# Interface edits in an antibody Fv against an AbiEii/AbiGii family protein

The target was a nucleotidyl transferase AbiEii/AbiGii toxin family protein from *Lacticaseibacillus*.

Target sequence: MVMAYNVETILAEKLESMVARKDLNTRLKDYYDLYLFDKVQIQNINSKTLKAALLATAKLRGTEGSLSSYTATIETLRTDTTLRSLWLKYQERNEYARGIEYAATCDAALDLVNAIGLP

Starting Fv, with VH and VL each numbered sequentially: VH: QVQLVESGGGVVQPGRSLRLSCAASGFTFSNYGMHWVRQAPGKGLEWVAIIRFDGSEKYYADSVKGRFTISRDNSKNTLHLQMNSLRAEDTAIYYCARGKNGGSLFGGAGAMDVWGQGTTVTVSS VL: QSVLTQPPSVSEAPRQRVTISCSGSSSNIEGHLVNWYQQFPGKAPKLLIYYDDDRASGVSDRFSGSKSGTSASLAISGLQSEDEAYYYCAAIDDSLNGGVFGGGTKLTVL

Here is the predicted structure of the unmutated complex.
């Protein structure tokens, strides 16, 4: 058994994709999901399990080299005007996301990364 | 005014190399991510590669990964595609394209708003 | 075989409306944004619709894009002979680390 199919594994895959693909990750639902789990369900997320899932995901995908730059990458994405424009479009179509700032989704990703303590 | 002009196409034998160039004018080249897209004779469009505005990240279609290298020289407003180990299936018109939404970071999230007229690469024995 | 599926051709009479479909999956159309390109024979592609339904600069409001689930559509109303061209949908795909195009649709105005 592995912990590959729990909430921590799902979040790890979304975080890894966000950082590894940067502005090519235009799956805005992932940004919303990171926000939702950070703001609503953070108490249900085990930080050691999330860290282990993230390391395993990065190893499987060959992206371990990006682990040291997660914070810097997310901070850069936070100010990205293209992704912000795509987020506004996503909100127009998805009422559940209205009222959430694009920057807040990136701040939620940063909260999750900070909670697990990457190198 | 905004213009992209490709060059460097030609006829080569399989296993040889070609280097394509794309000259950009009429906009601040260093603010935009750039793409290469190809079209085989009688076929549809196929994405080949993308490079970020500053050259820091590059992505390739699986069909060309390891053989093609995208690069840019922002001081000369040029985009390049080094094509090694060419195969018959690489025969196509190659377009350079500018990512939409200039800014400090991007390739337009897959939208390409300016295209060159293309340069033809033929790989045959 | 293209990851995004378009009909090979569509045709319709002048002044009528035609719809071009683009079928994909959760890893591309549903999860990402769809762009549409117009290409006349012997010419480079031209961006027509971006981010599902935004018209590129200079594009007539006779062209509109829409998306539902894993399918996207380009609609052209008030068809004119100059609309005869090939039309391609495109999107980012999770499994391909980049973009994917549909196979293209030839529009004929009868």
């Amino acid at each position: 058994m592995v912990m590959a199919y729990n909430v921590e594994t799902i979040l790890a895959e979304k975080l890894e994709s966000m950082v590894a693909r940067k502005d090519l990750n235009t799956r805005l639902k992932d940004y919303y999901d990171l926000y939702l789990f950070d703001k609503v369900q953070i108490q249900n997320i085990n930080s050691k399990t999330l860290k282990a899932a993230l390391l395993a995901t990065a190893k499987l995908r060959g992206t371990e080299g990006s682990l040291s730059s997660y914070t810097a990458t997310i901070e850069t994405l936070r100010t990205d005007t293209t992704l912000r424009s795509l987020w506004l479009k996503y909100q127009e179509r998805n009422e559940y996301a209205r009222g959430i700032e694009y920057a807040a989704t990136c701040d939620a990703a940063l909260d999750l990364v900070n909670a697990i303590g990457l190198p | 005014q905004v213009q992209l002009v490709e060059s460097g196409g030609g006829v080569v034998q399989p296993g040889r190399s070609l280097r394509l160039s794309c000259a950009a004018s009429g906009f601040t080249f260093s603010n935009y991510g750039m793409h290469w897209v190809r079209q085989a004779p009688g076929k549809g469009l196929e994405w080949v590669a993308i490079i970020r505005f500053d050259g820091s990240e590059k992505y390739y279609a699986d069909s060309v990964k390891g053989r093609f290298t995208i690069s840019r020289d922002n001081s000369k407003n040029t985009l390049h595609l080094q094509m090694n180990s060419l195969r018959a299936e690489d025969t196509a018109i190659y377009y350079c394209a500018r990512g939409k939404n200039g800014g400090s970071l991007f390739g337009g999230a897959g939208a390409m708003d300016v295209w060159g007229q293309g340069t033809t690469v033929t790989v045959s024995s | 075989q293209s990851v995004l599926t378009q009909p090979p051709s569509v045709s319709e009479a002048p002044r009528q409306r035609v719809t071009i479909s683009c079928s994909g999956s959760s890893s591309n159309i549903e999860g990402h944004l769809v762009n549409w390109y117009q290409q006349f024979p012997g010419k480079a592609p031209k961006l027509l619709i971006y981010y599902d339904d935004d018209r590129a600069s200079g594009v007539s409001d006779r062209f509109s894009g829409s998306k539902s689930g894993t399918s996207a559509s380009l609609a052209i109303s008030g068809l004119q002979s100059e609309d005869e061209a090939y039309y391609y949908c495109a999107a980012i795909d999770d499994s391909l680390n980049g973009g994917v195009f549909g196979g293209g649709t030839k529009l004929t105005v009868l």

All structures and binding effects described here were predicted by computation, and none was measured.

## 1. VH p.Arg52Tyr / VL p.Asp54Lys

In the starting Fv, the first baseline, VH Arg52 (CDR-H2) and VL Asp54 (CDR-L2) formed salt bridges with target Asp23 and Lys89, respectively. The edited interface was predicted to be less stable, and the baseline stood. No reliable pose emerged, but removing both charge pairs and placing a lysine near target Lys89 probably spoiled the electrostatic match.

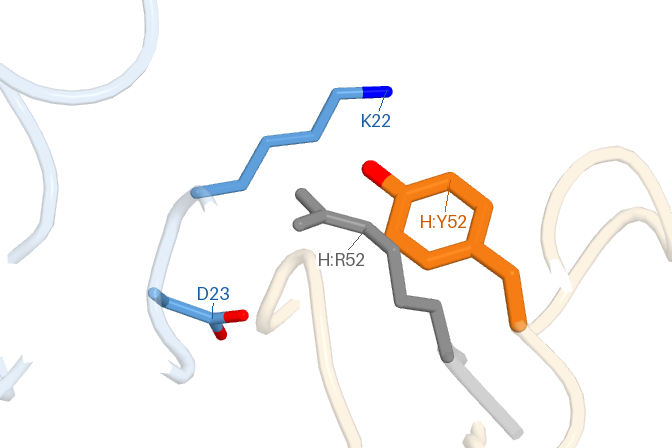
VH p.Arg52Tyr, with the old side chain in gray, the new one in orange and target Lys22 and Asp23 in blue. In every panel, a dashed line is a polar contact in that particular model; only those that persist from model to model count as bonds in the text.

## 2. VH p.Leu105Gln / VH p.Ala109Trp

In CDR-H3, VH Leu105 rested against target Asp80, while VH Ala109 grazed target Thr26, Thr82 and Leu86. This design underperformed the baseline in prediction and was dropped. Its placement was uncertain, so crowding by the tryptophan remained only a possible cause.

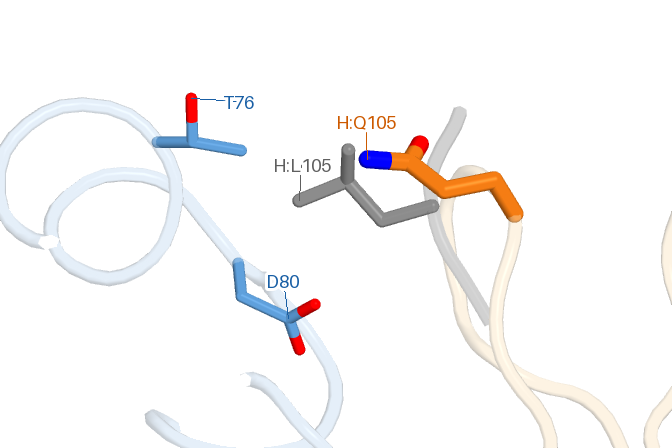
VH p.Leu105Gln with target Thr76 and Asp80.

## 3. VL p.Gly31Asp / VL p.Asp94Tyr

VL Gly31 (CDR-L1) lightly touched target Thr26 and Arg27. VL Asp94 (CDR-L3) formed salt bridges with target Arg21 and Arg27, plus a backbone hydrogen bond to the former. With these edits, affinity was expected to fall, and neither was kept. The complex could not be modelled confidently, but losing the carboxylate between two arginines was a likely cost.

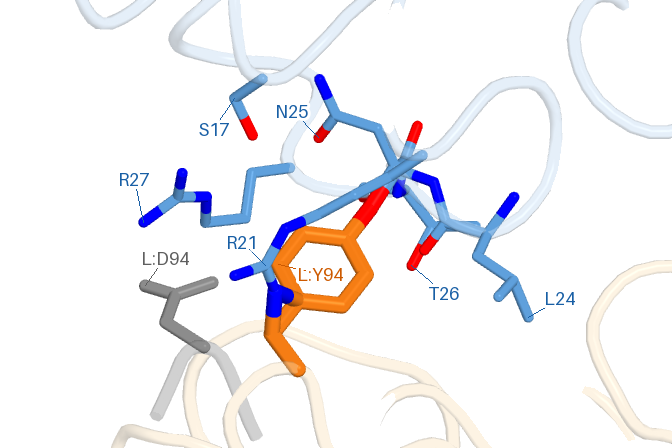
VL p.Asp94Tyr with target Arg21, Arg27 and nearby residues.

## 4. VL p.Gly31Asn / VL p.Asp94Trp

The same positions, beside target Arg27 and Arg21, received an amide and a larger ring. The interface was computed to be less stable, leaving the baseline unchanged. No dependable pose was obtained. Both aromatic replacements removed the charge of VL Asp94, suggesting that it mattered, although neither was tested alone.

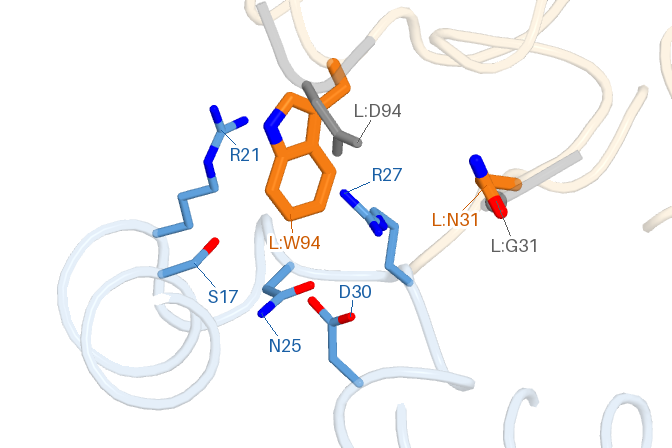
VL p.Gly31Asn / VL p.Asp94Trp with target Arg21, Arg27 and Asp30.

## 5. VH p.Gly108His / VL p.Tyr51Met

VH Gly108 (CDR-H3) skimmed target Thr82, and VL Tyr51 (CDR-L2) lay against target Leu86. The design was predicted to underperform the baseline and was discarded. Its contacts were unresolved. The histidine may have constrained the loop, or the methionine may have fitted poorly.

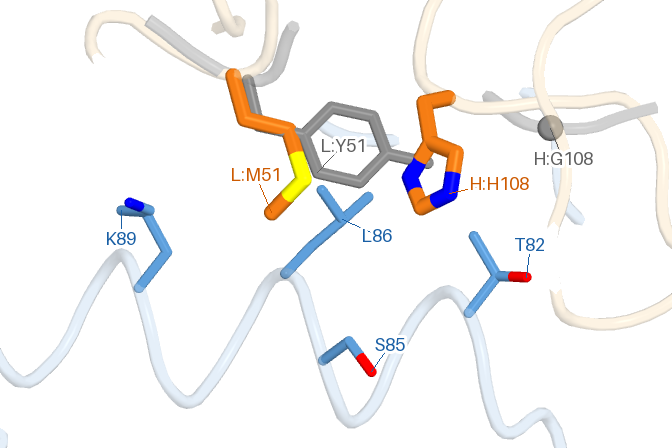
VH p.Gly108His / VL p.Tyr51Met with target Thr82, Ser85, Leu86 and Lys89.

## 6. VL p.His32Asp / VL p.Ile92Phe

VL His32 (CDR-L1) packed against and hydrogen-bonded to target Thr26, while VL Ile92 (CDR-L3) hardly reached target Leu24 and Thr26. With these edits, predicted affinity rose, and the design became the baseline.

In a shifted pose, VL Asp32 kept the histidine's contacts and added packing with target Arg27, as did VL Asp94. VL Phe92 and VH Tyr59 met target Arg21, while VH Phe106 loosened from target Asp23. An acid beside one arginine and a ring against another plausibly suited this basic patch.

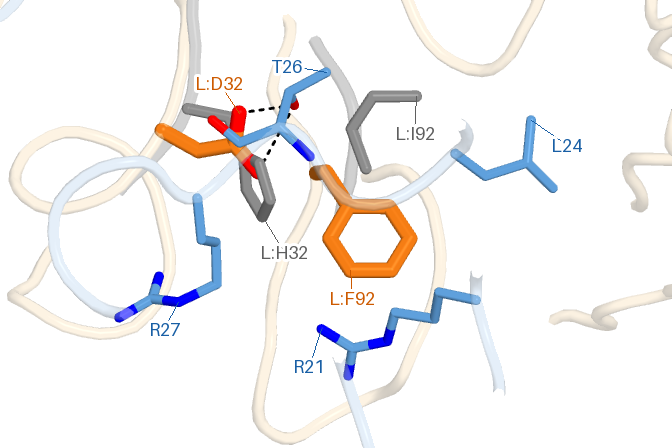
VL p.His32Asp / VL p.Ile92Phe with target Arg21, Leu24, Thr26 and Arg27.

## 7. VH p.Phe106Leu / VL p.Asn97Phe

VH Phe106 (CDR-H3) now only brushed target Asp23, and VL Asn97 (CDR-L3) hydrogen-bonded to target Arg21. The modelled interface was less stable after the edits, so the baseline remained.

The pose moved, and VH Leu106 gained a backbone-to-backbone hydrogen bond with target Asp23 and packing with target Thr26, Thr82 and Leu83. VL Phe97 lay against target Arg21 without the hydrogen bond, and VH Tyr59 stopped packing there. The losses at this arginine may have outweighed the gains.

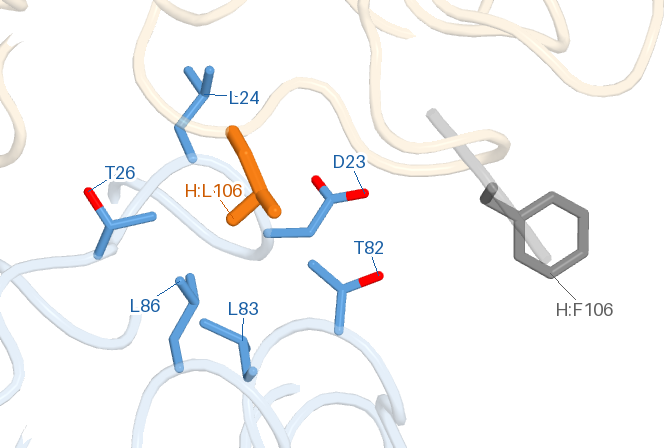
VH p.Phe106Leu with target Asp23, Thr26, Thr82 and Leu83, the old binder superimposed on the new pose.

## 8. VH p.Tyr59Ile / VL p.Asp53Thr

VH Tyr59 (CDR-H2) hydrogen-bonded to the target Ala20 backbone and packed against target Arg21 and Leu24. VL Asp53 (CDR-L2) formed salt bridges with target Lys89 and Arg93. The design fell below the baseline in prediction and was set aside. VH Ile59 merely grazed target Leu24, as VL Thr53 did target Lys89, so lost contacts at either site could have been responsible.

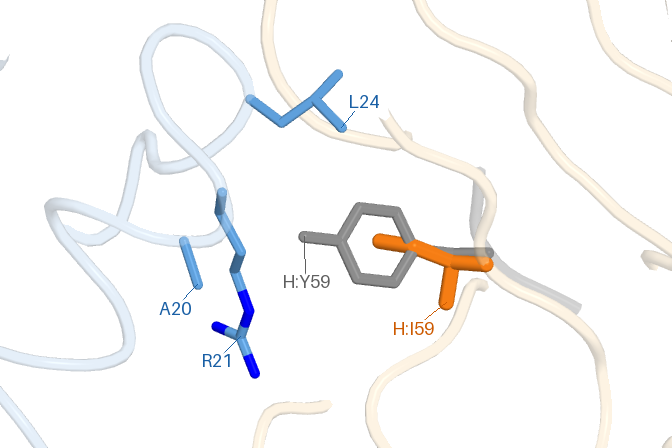
VH p.Tyr59Ile with target Ala20, Arg21 and Leu24.

## 9. VL p.Ser27Asn / VL p.Asp32Leu

In CDR-L1, VL Ser27 made a backbone hydrogen bond to target Arg27, and VL Asp32 engaged target Thr26 and Arg27. Affinity was expected to drop with these edits, which were not retained. VL Asn27 scarcely reached target Arg27, while VL Leu32 packed against it but left target Thr26. VH Tyr59 also lost its bond to target Ala20. The missing hydrogen bonds probably contributed.

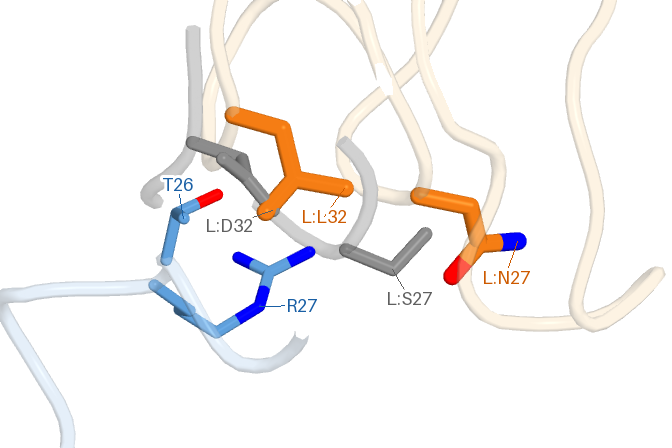
VL p.Ser27Asn / VL p.Asp32Leu with target Thr26 and Arg27.

## 10. VH p.Gly103Leu / VL p.Gly31Trp

VH Gly103 (CDR-H3) made marginal contact with target Thr81 and Thr82, as VL Gly31 did with target Thr26 through Lys29. The edited interface was predicted to be less stable, and the baseline held. VL Trp31 packed against target Lys29 and Tyr90, whereas VH Leu103 found no consistent partner. These contacts did not explain the decline, though every design replacing VL Gly31 fared worse, hinting that its loop needed glycine.

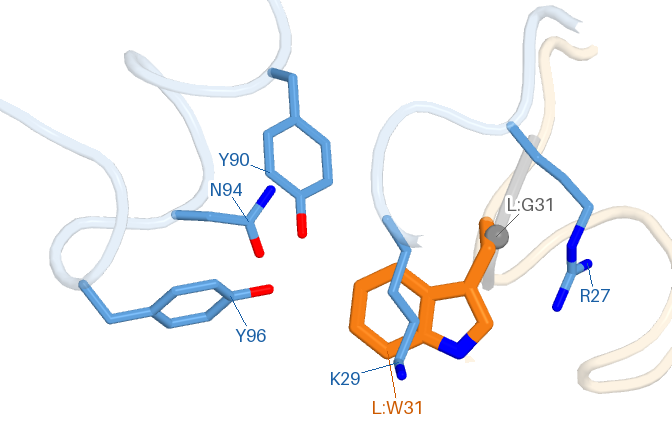
VL p.Gly31Trp with target Arg27, Lys29 and Tyr90.

## 11. VL p.Asp32Thr / VL p.Asp52Leu

VL Asp32 contacted target Thr26 and Arg27, and VL Asp52 (CDR-L2) formed a salt bridge with target Arg93. The design was computed to underperform the baseline and was dropped. VL Thr32 only skimmed target Thr26, and VL Leu52 met target Arg93 through packing alone. New CDR-H3 contacts with target Thr76 and Asp80 apparently could not offset removing two acids from a basic surface.

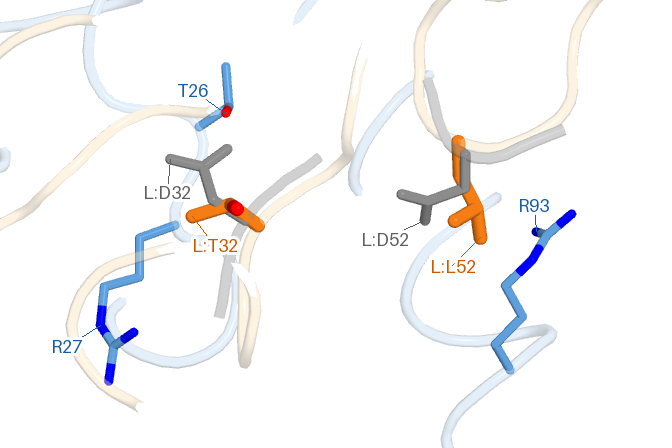
VL p.Asp32Thr / VL p.Asp52Leu with target Thr26, Arg27 and Arg93.

## 12. VH p.Gly33Tyr / VH p.Phe53Tyr

VH Gly33 (CDR-H1) had no persistent target contact, and VH Phe53 (CDR-H2) just reached target Asp23. With these edits, predicted affinity rose sharply, and the design became the baseline.

Both tyrosines packed against target Asp23 and hydrogen-bonded to it. VH Tyr33 also lay against target Leu24 and bonded to its backbone. Nearby, VH Ser56 gained a hydrogen bond to target Lys22, and VL Phe92 met target Leu24. Tyrosine probably suited this loop by offering a hydroxyl to the carboxylate and a ring for packing.

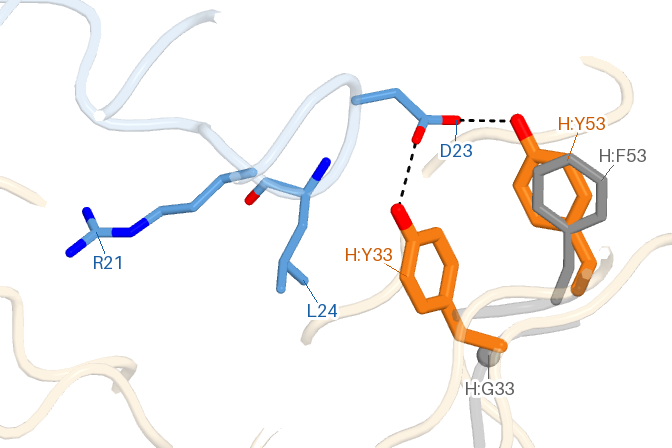
VH p.Gly33Tyr / VH p.Phe53Tyr with target Arg21, Asp23 and Leu24.

## 13. VH p.Gly110Phe / VL p.Tyr51Val

VH Gly110 (CDR-H3) lacked a regular partner, while VL Tyr51 packed against target Leu86 and made a backbone hydrogen bond to target Lys89. The edited interface was predicted to be more stable, and both edits entered the baseline.

VH Phe110 packed against target Leu24, which VL Phe92 released. VL Val51 contacted target Leu86 and Lys89, with its backbone bond now going to target Arg93, where VL Asp52 added packing. Hydrophobic cover for target Leu24, a closer CDR-L2 fit or both may have helped.

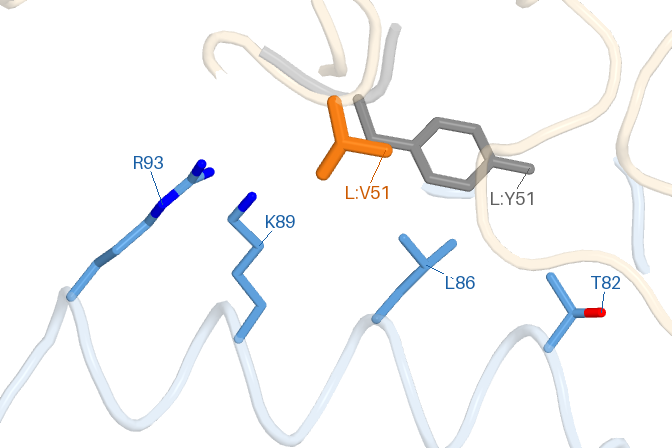
VL p.Tyr51Val with target Thr82, Leu86, Lys89 and Arg93.

## 14. VH p.Leu105Ile / VH p.Gly107Arg

In CDR-H3, VH Leu105 no longer held a target contact, and VH Gly107 brushed target Thr82 and Leu86. The design trailed the baseline in prediction and was discarded. Both new side chains only grazed target Thr82, although VH Lys100 gained packing there and a salt bridge with target Asp23. The contacts left the decline unexplained.

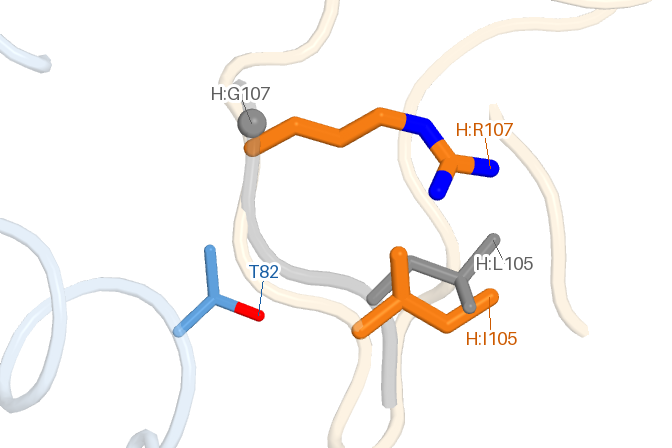
VH p.Leu105Ile / VH p.Gly107Arg with target Thr82.

## 15. VH p.Tyr53Phe / VL p.Asp32His

These edits reverted VH Tyr53 and VL Asp32, which hydrogen-bonded to target Asp23 and Thr26, respectively. Affinity was expected to fall steeply, and the baseline was kept. VH Phe53 hardly touched target Asp23, and VL His32 retained only packing with target Arg27. Losing both hydrogen bonds was the likely cause, but their contributions could not be separated.

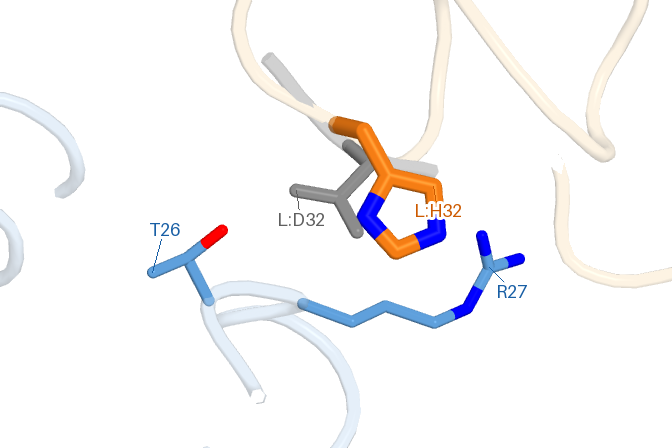
VL p.Asp32His with target Thr26 and Arg27.

## 16. VH p.Asn101Trp / VH p.Gly103Pro

In CDR-H3, VH Asn101 lightly touched target Asp23 and Thr82, and VH Gly103 skimmed target Thr81. The modelled interface was about as stable as before, so the baseline stood. VH Trp101 packed against target Asp23 and Thr82, while VH Pro103 made no lasting contact. The added packing seemingly mattered little or was offset by the proline.

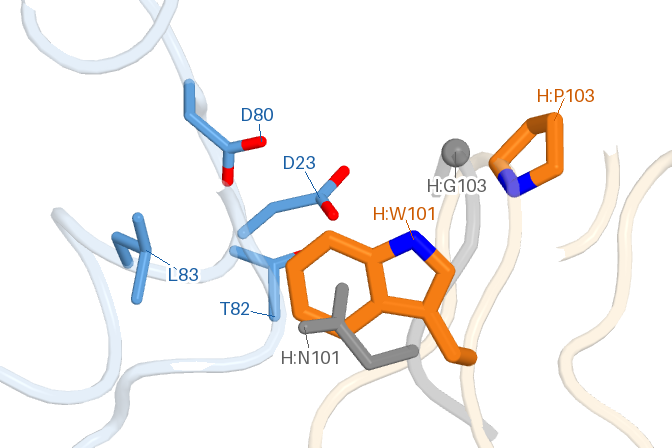
VH p.Asn101Trp / VH p.Gly103Pro with target Asp23, Asp80, Thr82 and Leu83.

## 17. VH p.Leu105Ala / VL p.Asp53Gly

VH Leu105 had no stable partner, whereas VL Asp53 formed salt bridges with target Lys89 and Arg93. The design was predicted to perform much like the baseline and was not adopted. VH Ala105 stayed unengaged and VL Gly53 only brushed target Arg93. VL Asp52 lost its packing with that arginine, but VL Asp54 gained a salt bridge to it, which plausibly compensated.

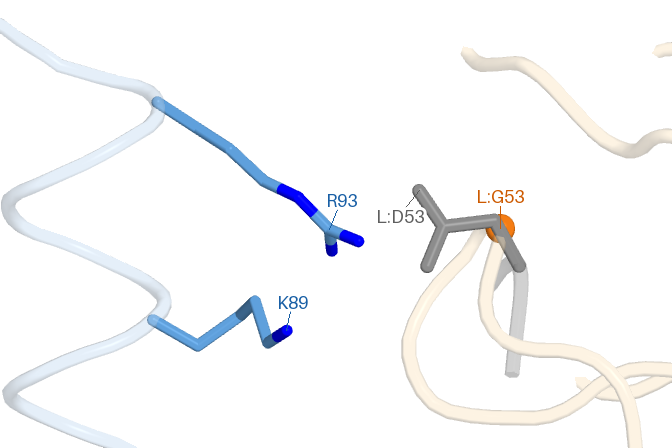
VL p.Asp53Gly with target Lys89 and Arg93.

## Final design and target preferences

Design 13 was the best overall, with a confidently modelled interface and far better predicted binding than the starting Fv. It carried VH p.Gly33Tyr / VH p.Phe53Tyr / VH p.Gly110Phe and VL p.His32Asp / VL p.Tyr51Val / VL p.Ile92Phe.

Final sequence: VH: QVQLVESGGGVVQPGRSLRLSCAASGFTFSNYYMHWVRQAPGKGLEWVAIIRYDGSEKYYADSVKGRFTISRDNSKNTLHLQMNSLRAEDTAIYYCARGKNGGSLFGGAFAMDVWGQGTTVTVSS VL: QSVLTQPPSVSEAPRQRVTISCSGSSSNIEGDLVNWYQQFPGKAPKLLIYVDDDRASGVSDRFSGSKSGTSASLAISGLQSEDEAYYYCAAFDDSLNGGVFGGGTKLTVL

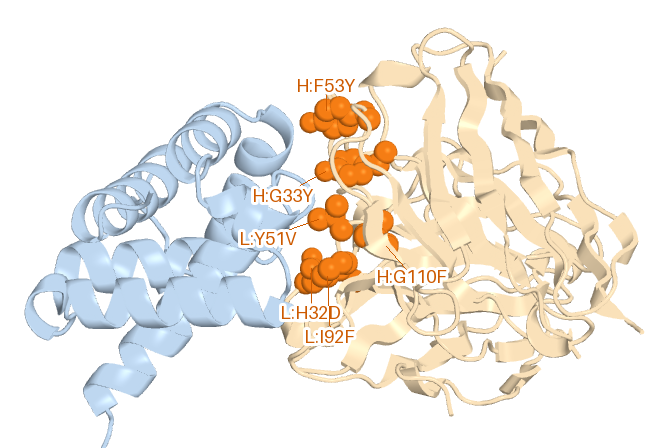
The final complex, with the target in pale blue, the binder in pale orange and side chains differing from the start as orange spheres.

Because all edits were paired, preferences at single positions remained inferences. The predictions chiefly favored close engagement of the target from Arg21 to Arg27. Target Asp23 was best served by hydrogen-bonding aromatics, VH Tyr33 and VH Tyr53, alongside the positive VH Arg52. Target Leu24 and Arg21 suited the rings of VH Tyr59, VH Phe110 and VL Phe92. The acids VH Glu57, VL Asp32 and VL Asp94 matched this stretch's basic residues, with VL Asp32 also bonding to target Thr26 and the polar VL Asn97 to target Arg21.

On the target helix bearing Leu86, Lys89 and Arg93, the predictions favored the compact hydrophobic VL Val51 followed by acids at VL positions 52 to 54. VL Asp53 appeared dispensable when a neighboring acid compensated.

The predictions disfavored designs that traded salt bridges or hydrogen bonds for hydrophobic bulk, or that replaced VL Gly31, VH Gly107 or VH Gly108. Extra CDR-H3 packing around target Thr82 accompanied no predicted gain, whereas every improved design added or refined an aromatic contact with target Arg21, Asp23 or Leu24.